Choosing side chains for an acidic, greasy-centered groove on a TPR protein

The target is a tetratricopeptide repeat group 5 domain-containing protein from Bacillaceae, and the sequence used may be one domain of it. Tetratricopeptide repeats are pairs of helices that stack into a scaffold, often one that binds other proteins.

Target sequence: MERCIIMDGLEQAIMYRKEGQLEQAKKLIMQALQEQPNDPYTLLEAGYVHDQMELAPQAINYYEQALDNGLFGDHRKDGLLCLGSSYRAVGLYEKAKETLEIGMSEFPSCNEMYIFFAMTLYNLGDYDLAMEILLSKLAETSSDGGIQKYEEAIKFYSTRLDETFN

The binder is a 74-residue minibinder, and this is its starting sequence: MTQEERDRELARAFARRFARANLPKGAPKLEEIAEEILADPNLNPRFYYLFRRVLYALRKGDYEKARKVLEKYL

Co-folded model of the target and the binder:
């Protein structure tokens, strides 16, 4: 019965964040960090809330700390993705690329990692490779029947965008 | 020696060869070498994408882009 009054601070913060009540989420997350300053999951959630508040430098700092404190599994995958995305958002394109390369190496089945890597390649002026990756992933992952019908053709052209065929 | 250490040494060797090349005349040979490197199924993904970026730049004649991609290895 008393369970209804006692709220799990981090769990409640996550609910506030997902509902868009970002100031409330931040308040609770910062309180949780005072008690567990090196907990990688709490640090990751601090990154998320600052990211959603469009406070990219703060989000980056928390993501870096979360990774340094031993994120693993799906949390590490998400941390690498979000850090890479945040680096890209602030124009740190080489750092974004390097972070996302680690993510692709450790999580080769994570398709969203390749999407953010491709966007970063665009920012670095690697337009052909960016298009190649995006087209390949679109062809491989689409649930649209029309796209699926042309998977082999899309992949074939993805590496040959500048070629003409006579 | 690890695969990554071998790949890094390969990138350094390529970067030095690029720096000495008489461009654009030497570009076809550099492209051929990059294509041979990219054919290795054990190439570390970081170096795979490095050489993909270089190859695209060389094919377009954008030697400043190729230089910037390789400068970390010079």

The site on the target is mostly helical. Leu121, Leu124, Leu129, Ile133, Met104 and Phe117 offer nonpolar surface, while Glu98, Glu101, Asp126, Asp128 and Glu132 supply negative charge. Lys97 is a positive exception. The starting binder meets this surface mainly with its third helix, through Arg46, Tyr49, Arg52, Arg53, Tyr56 and Lys60, and adds Lys65 and Lys72 from its fourth.

Every structure and every binding outcome here is a model's prediction, not a laboratory result. Each candidate carries one or more mutations and is compared with the incumbent, the best design so far. The first incumbent is the starting design.

Is a candidate with R52F, R53M and K65S predicted to bind the target better or worse than the incumbent? In the binder, Arg52 packs on the target's Leu129 and forms a salt bridge with Glu132. Arg53 packs on Lys97, Leu121 and Asp126, pairing with Asp126 despite the like charge of Lys97. Lys65 hydrogen-bonds to the backbone of Leu124 and pairs with Asp126.

Result: Far worse, by prediction. The model finds no trustworthy placement, so there are no new contacts to read. Three positive charges leave an acidic surface at once, a likely reason, but the blame cannot be divided. The incumbent stays.

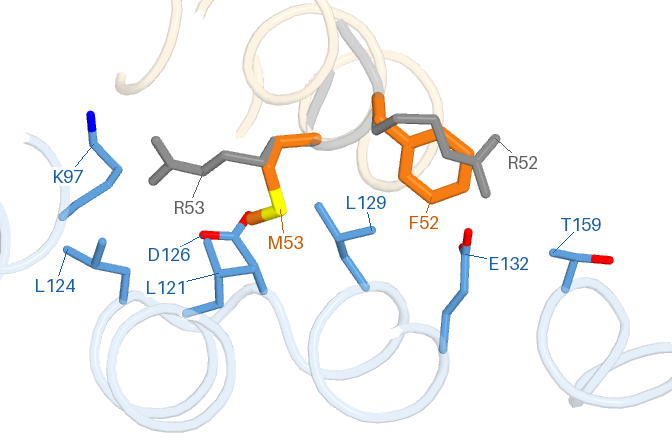
R52F and R53M laid onto the earlier design's pose, near the target's Lys97, Leu121, Asp126, Leu129 and Glu132; old side chains are gray, new ones orange and target residues blue. These views use one predicted model apiece and draw its polar contacts as dashes; the text counts only contacts that most of the models share.

With N44T, is binding to the target predicted to tighten or loosen? Asn44 sits in the loop just before the binder's third helix and has no steady contact with the target.

Result: Tightened, the model predicts. Thr44 makes no steady contact either, so the contacts do not explain the gain. The mutation is carried forward.

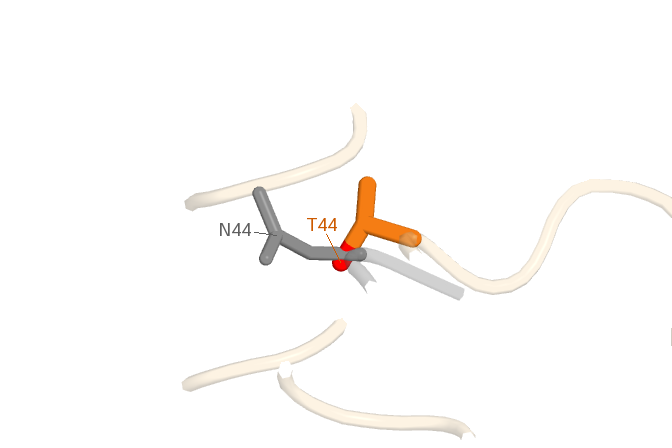
N44T, with no target residue close enough to be drawn.

Compare the K65H candidate with the incumbent: which is predicted to bind the target more tightly? Lys65, on the binder's fourth helix, bonds to the backbone of the target's Leu124 and forms a salt bridge with Asp126.

Result: Neither; they are predicted to be about equal. His65 packs on Gly125 and hydrogen-bonds to Asp126, and the binder's Lys60 now also packs on Asp128. Histidine is polar enough to keep a partner in Asp126, which may offset the lost contacts. The incumbent stays, with Lys65.

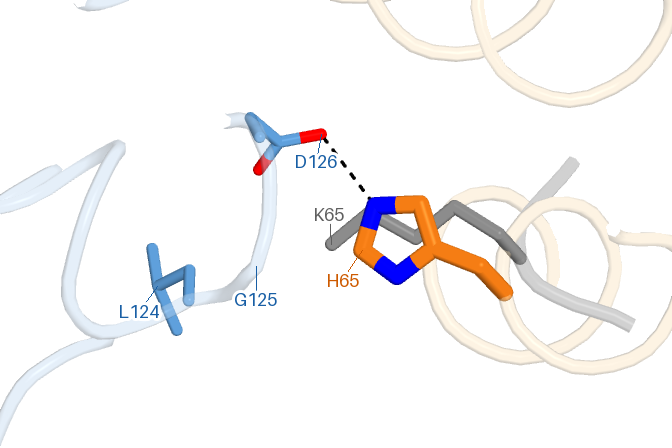
K65H beside the target's Leu124, Gly125 and Asp126.

Is the R52Q candidate predicted to bind better or worse than the incumbent? This mutation changes the middle of the third helix alone, where Arg52 packs on the target's Leu129 and pairs with Glu132.

Result: Much worse, as modelled, with no dependable pose. Glutamine is polar but uncharged, so it cannot form a salt bridge with Glu132; that is the probable cause. The incumbent stays.

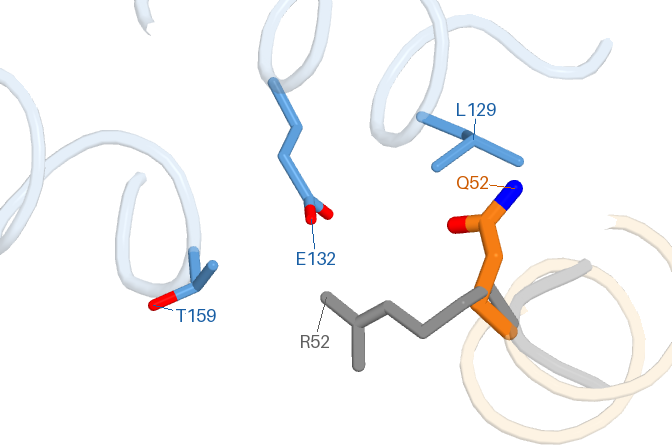
R52Q laid onto the earlier design's pose, near the target's Leu129, Glu132 and Thr159.

With P45I, is the binder's hold on the target predicted to tighten or loosen? Pro45 opens the third helix and has no steady contact with the target.

Result: It tightens, according to the prediction. Ile45 packs on the target's Met104 and Ser105. A nonpolar side chain against methionine is a sensible match, and probably contributes to the gain. The mutation joins N44T in the incumbent.

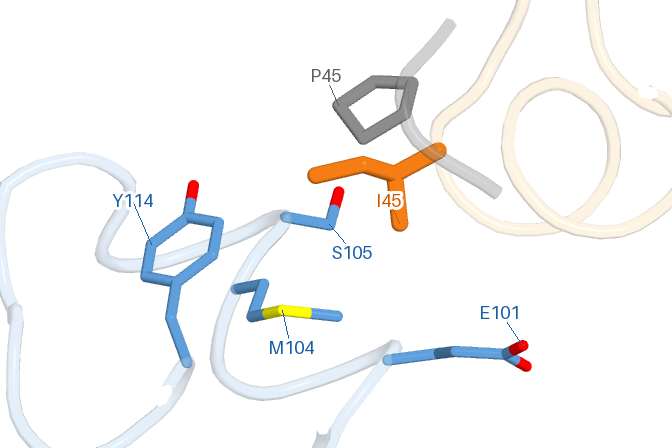
P45I near the target's Glu101, Met104, Ser105 and Tyr114.

Compare the R52F candidate with the incumbent: which is the tighter binder, by prediction? Here phenylalanine replaces Arg52 on its own, putting the contacts with the target's Leu129 and Glu132 at stake.

Result: The incumbent, by a large predicted margin. No reliable pose emerges for the candidate. Phenylalanine could suit a leucine, but it has no charge to offer Glu132, which plausibly matters more. The incumbent stays.

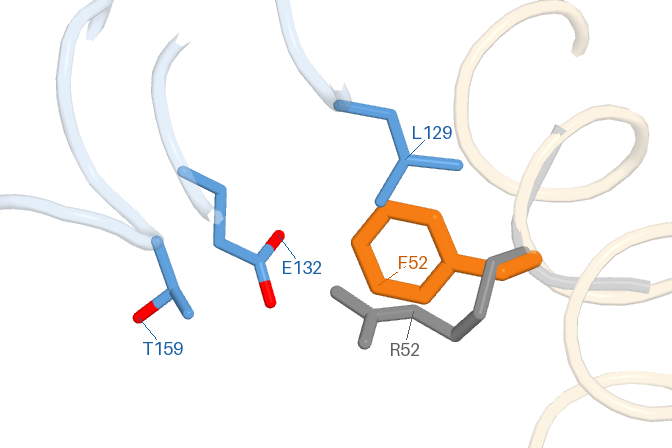
R52F laid onto the earlier design's pose, near the target's Leu129, Glu132 and Thr159.

Is the Y56W candidate expected to bind better or worse than the incumbent? Tyr56, further along the third helix, packs on the target's Asp128 and Leu129 and hydrogen-bonds to Glu132.

Result: Worse, in the model's estimate. Trp56 keeps all of those contacts and adds Thr159 and Leu161, while the salt bridge from the binder's Lys72 to the target's Glu98 disappears. The larger ring may fit less comfortably, but the contacts do not settle it. The incumbent stays.

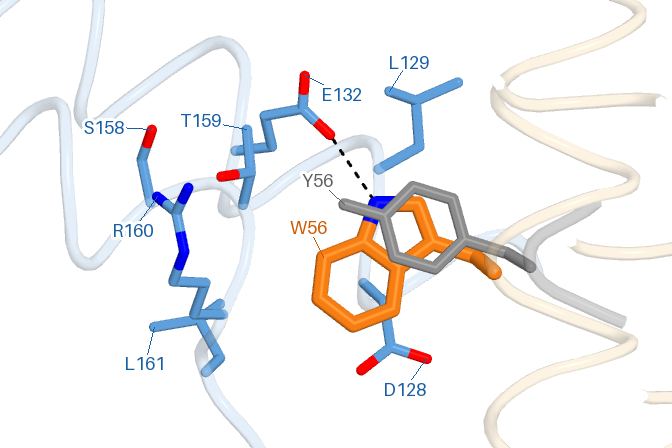
Y56W near the target's Asp128, Leu129, Glu132, Thr159 and Leu161.

With R46Y, R53P and K65A together, is binding predicted to tighten or loosen? Arg46 packs on the target's Glu101 and forms a salt bridge with it. Arg53 packs on and pairs with Asp126, near Lys97, while Lys65 bonds to the backbone of Leu124 and pairs with Asp126.

Result: Loosened, and severely, by prediction. The complex has no believable placement. Three positive charges are lost, and proline tends to disrupt a helix; either could be responsible. The incumbent stays.

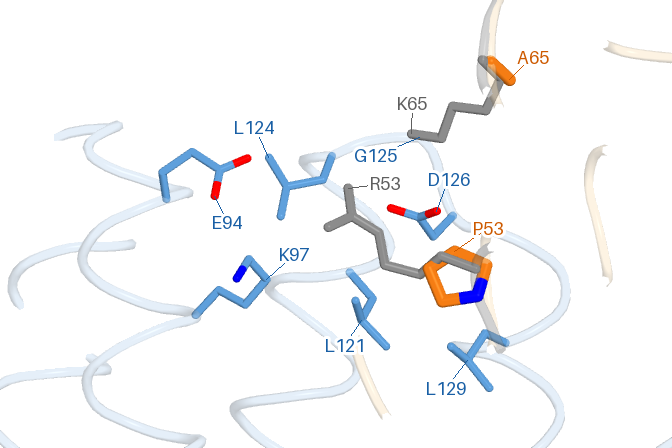
R53P and K65A laid onto the earlier design's pose, near the target's Lys97, Leu121, Leu124, Gly125 and Asp126.

Compare the R46W candidate with the incumbent: which is predicted to bind more tightly? Arg46 lies near the start of the third helix, packed on the target's Glu101 and joined to it by a salt bridge.

Result: The incumbent, the model predicts. Trp46 still packs on Glu101 but cannot pair with its charge, and the binder's Lys72 loses its salt bridge with the target's Glu98. A bulky, mostly nonpolar ring is probably a poor partner for a glutamate. The incumbent stays.

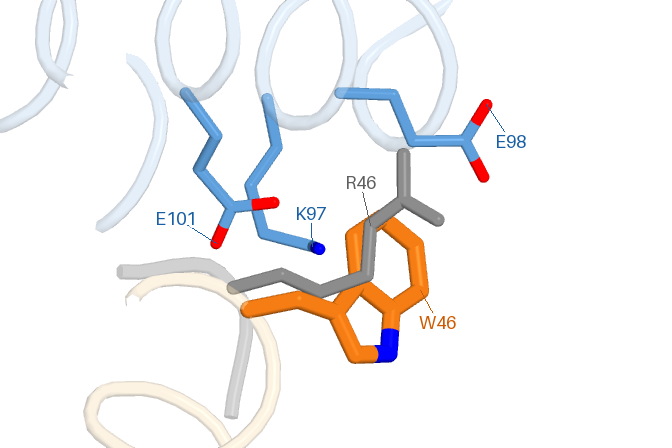
R46W near the target's Lys97, Glu98 and Glu101.

Is the K65E candidate predicted to bind better or worse than the incumbent? Lys65 bonds to the backbone of the target's Leu124 and pairs with Asp126, and the mutation reverses its charge.

Result: Far worse, the model suggests, with no pose to rely on. A glutamate here would probably be repelled by Asp126. The incumbent stays.

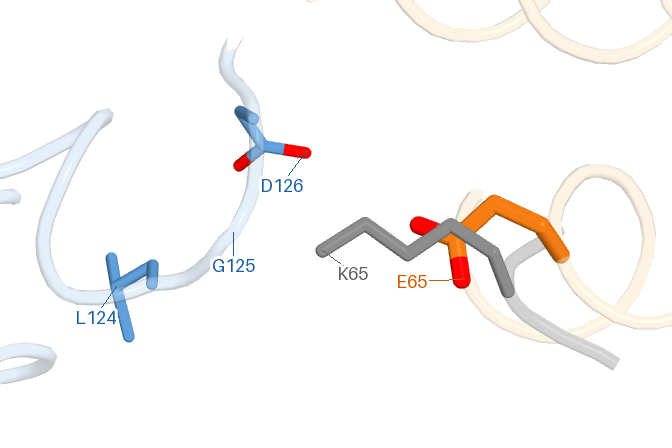
K65E beside the target's Leu124, Gly125 and Asp126.

With R52N, is binding to the target predicted to tighten or loosen? Arg52 again gives up its place, along with its packing on the target's Leu129 and its salt bridge with Glu132.

Result: Loosened, by a wide predicted margin. This time the pose can be read: Asn52 still packs on Leu129, but the link to Glu132 is gone, as is the one between the binder's Lys72 and the target's Glu98. Packing on the leucine is evidently not enough, and the missing charge is the likely reason. The incumbent stays.

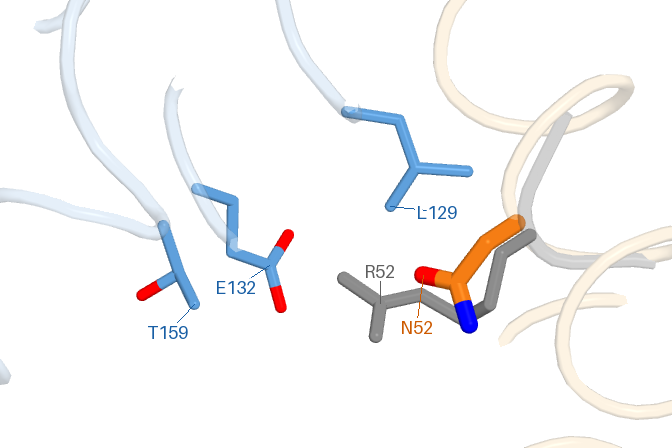
R52N near the target's Leu129, Glu132 and Thr159.

Compare a candidate carrying Y49F, R52W and R53L with the incumbent: which is expected to bind more tightly? Tyr49 packs on the target's Met104, Phe117, Leu129 and Ile133. Arg52 holds Leu129 and Glu132, and Arg53 holds Asp126.

Result: The incumbent, by a long way, as predicted. The candidate yields no usable pose. Two arginines that face acids become nonpolar, which may be the trouble, though the trio cannot show which change matters most. The incumbent stays.

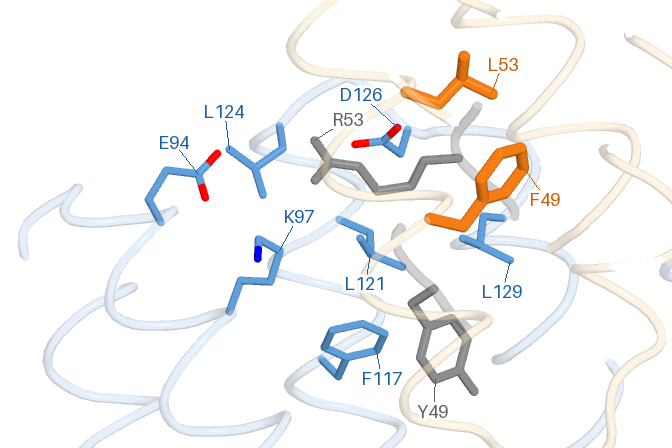
Y49F and R53L laid onto the earlier design's pose, near the target's Lys97, Phe117, Leu121, Asp126 and Leu129.

Are Y49T, R52Y and K65V together predicted to make a better or worse binder than the incumbent? Tyr49 covers the target's nonpolar patch of Met104, Phe117, Leu129 and Ile133; Arg52 pairs with Glu132, and Lys65 with Asp126.

Result: Much worse, by the model's reckoning, and without a confident placement. The candidate loses a large aromatic ring and two positive charges, any of which could contribute. The incumbent stays.

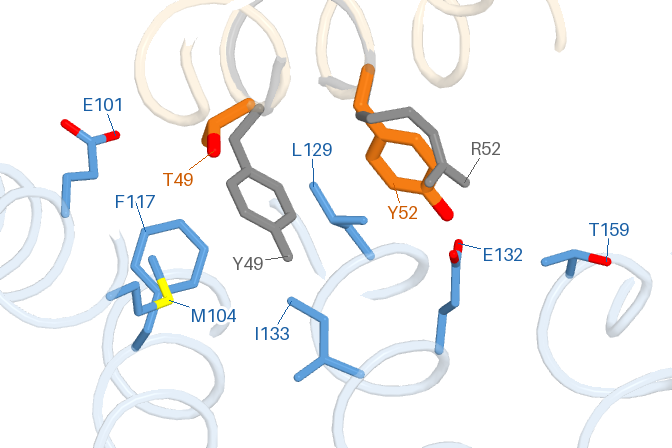
Y49T and R52Y laid onto the earlier design's pose, near the target's Met104, Phe117, Leu129, Glu132 and Ile133.

With R52E, R53N and K72R, is binding predicted to tighten or loosen? Arg52 pairs with the target's Glu132, Arg53 with Asp126, and Lys72, on the fourth helix, with Glu98.

Result: It loosens greatly, by prediction, and the pose cannot be trusted. K72R keeps its charge, whereas R52E sets a negative group near Glu132, where repulsion is likely. The three effects remain unseparated. The incumbent stays.

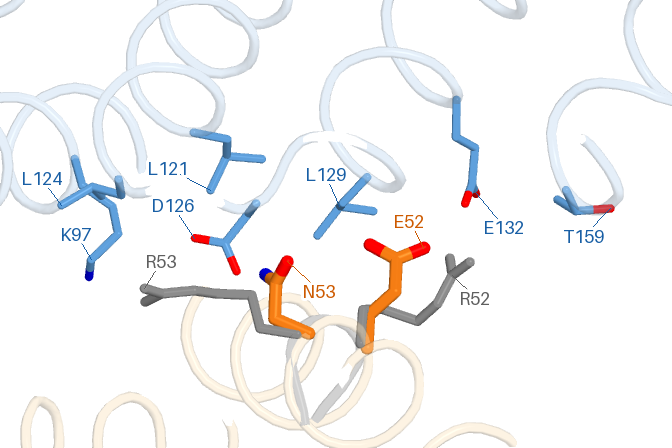
R52E and R53N laid onto the earlier design's pose, near the target's Lys97, Leu121, Asp126, Leu129 and Glu132.

Compare the Y49F candidate with the incumbent: which is predicted to bind the target more tightly? The mutation removes only the hydroxyl of Tyr49, whose ring packs on the target's Met104, Phe117, Leu129 and Ile133.

Result: Neither; the model rates them about the same. Phe49 packs on the same four residues, so the aromatic ring probably does most of the work here. The incumbent stays, with Tyr49.

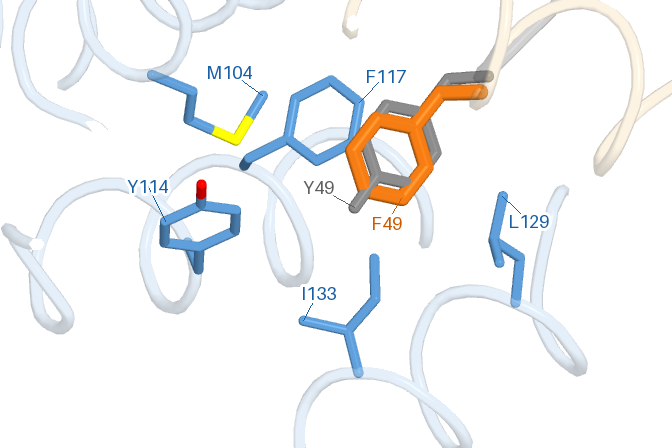
Y49F among the target's Met104, Tyr114, Phe117, Leu129 and Ile133.

Is a candidate with R46S, K60R and K65H predicted to bind better or worse than the incumbent? Arg46 packs on and pairs with the target's Glu101. Lys60, late in the third helix, packs on Asp128 and pairs with Asp128 and Asp162. Lys65 bonds to the Leu124 backbone and pairs with Asp126.

Result: Better, by prediction. Arg60 keeps the salt bridge with Asp128, hydrogen-bonds to the backbone of Gly125 and packs on Tyr127. His65 packs on Gly125 and Asp126 and hydrogen-bonds to Asp126, while Ser46 has only a faint contact with Glu101. The binder's Arg53 gains Leu121, Tyr49 loses Leu129, and Lys72 loses Glu98. Arginine's new contacts may help, but the trio does not isolate them. All three mutations are carried forward.

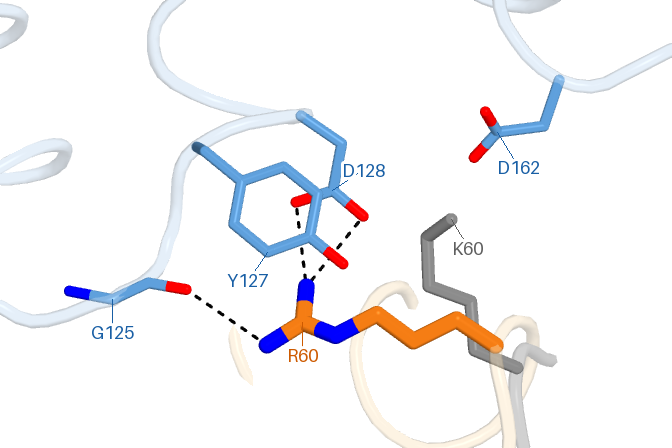
K60R near the target's Gly125, Tyr127, Asp128 and Asp162.

With R52Y, R53M and R60E, is binding predicted to tighten or loosen? Arg52 pairs with the target's Glu132, Arg53 with Asp126, and Arg60 with Asp128.

Result: Loosened, very markedly, in the prediction, with no pose worth reading. Three positive charges go and a negative one arrives beside acids, a probable cause, though not one that can be pinned to a single mutation. The incumbent stays.

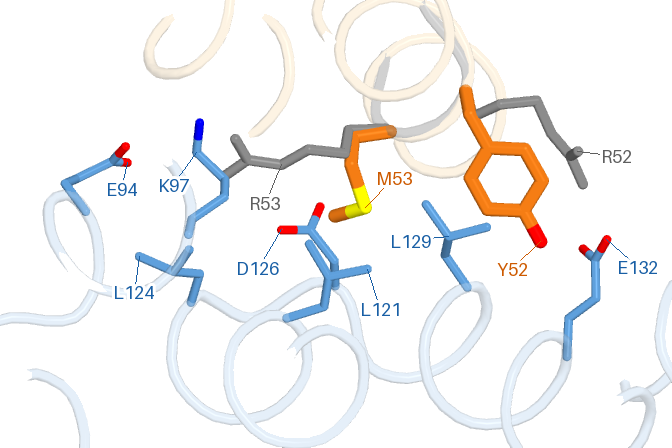
R52Y and R53M laid onto the earlier design's pose, near the target's Lys97, Leu121, Asp126, Leu129 and Glu132.

Compare a candidate carrying I45P, Y49H and R60L with the incumbent: which is the tighter binder, by prediction? Ile45 packs on the target's Met104 and Ser105, Tyr49 on Met104, Phe117 and Ile133, and Arg60 on Tyr127, with its salt bridge to Asp128.

Result: The incumbent, by a large computed margin; the candidate has no secure pose. It gives up nonpolar packing at one end of the helix and a charge at the other, and both may count. The incumbent stays.

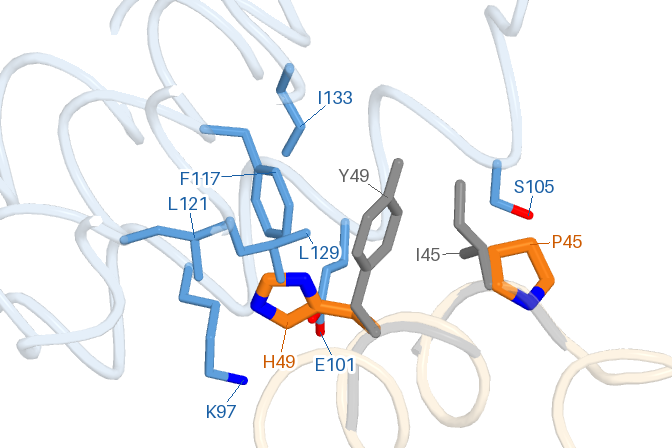
I45P and Y49H laid onto the earlier design's pose, near the target's Glu101, Ser105, Phe117, Leu129 and Ile133.

The overall best is therefore the starting design with N44T, P45I, R46S, K60R and K65H, predicted to bind far better than the start: MTQEERDRELARAFARRFARANLPKGAPKLEEIAEEILADPNLTISFYYLFRRVLYALRRGDYEHARKVLEKYL

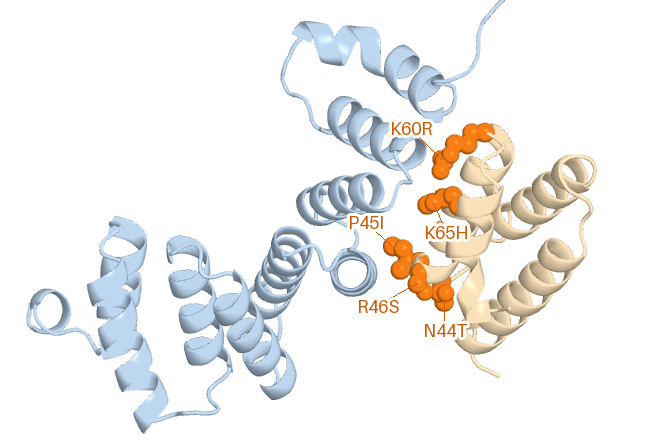
The whole final complex, with the target pale blue, the binder pale orange and the side chains that differ from the start shown as orange spheres.

What does this target want from a binder? The predictions favor a third helix that sets nonpolar and aromatic side chains on the greasy patches and positive ones against the acids. Position 52 gives the clearest lesson: keep arginine, which reaches both Leu129 and Glu132. Every replacement tried there fares far worse, three of them as single mutations. Lysine is untested.

Position 49 favors an aromatic ring, with tyrosine and phenylalanine about equal. Position 45 favors isoleucine over proline, and position 56 favors tyrosine over tryptophan. At position 65, lysine and histidine are comparable when swapped alone, while glutamate is strongly disfavored beside Asp126.

Other lessons are less certain. Arginine at 53 and a positive charge at 60 look valuable, but their replacements were tried only in groups. Position 46 does not favor tryptophan and tolerates serine in the best design, so its salt bridge with Glu101 seems dispensable. So does the one from Lys72 to Glu98, which the best design lacks. Threonine at 44 is favored for reasons the contacts do not show. Above all, the predictions advise against placing negative charge opposite the target's acids, or trading Arg52 for a nonpolar side chain.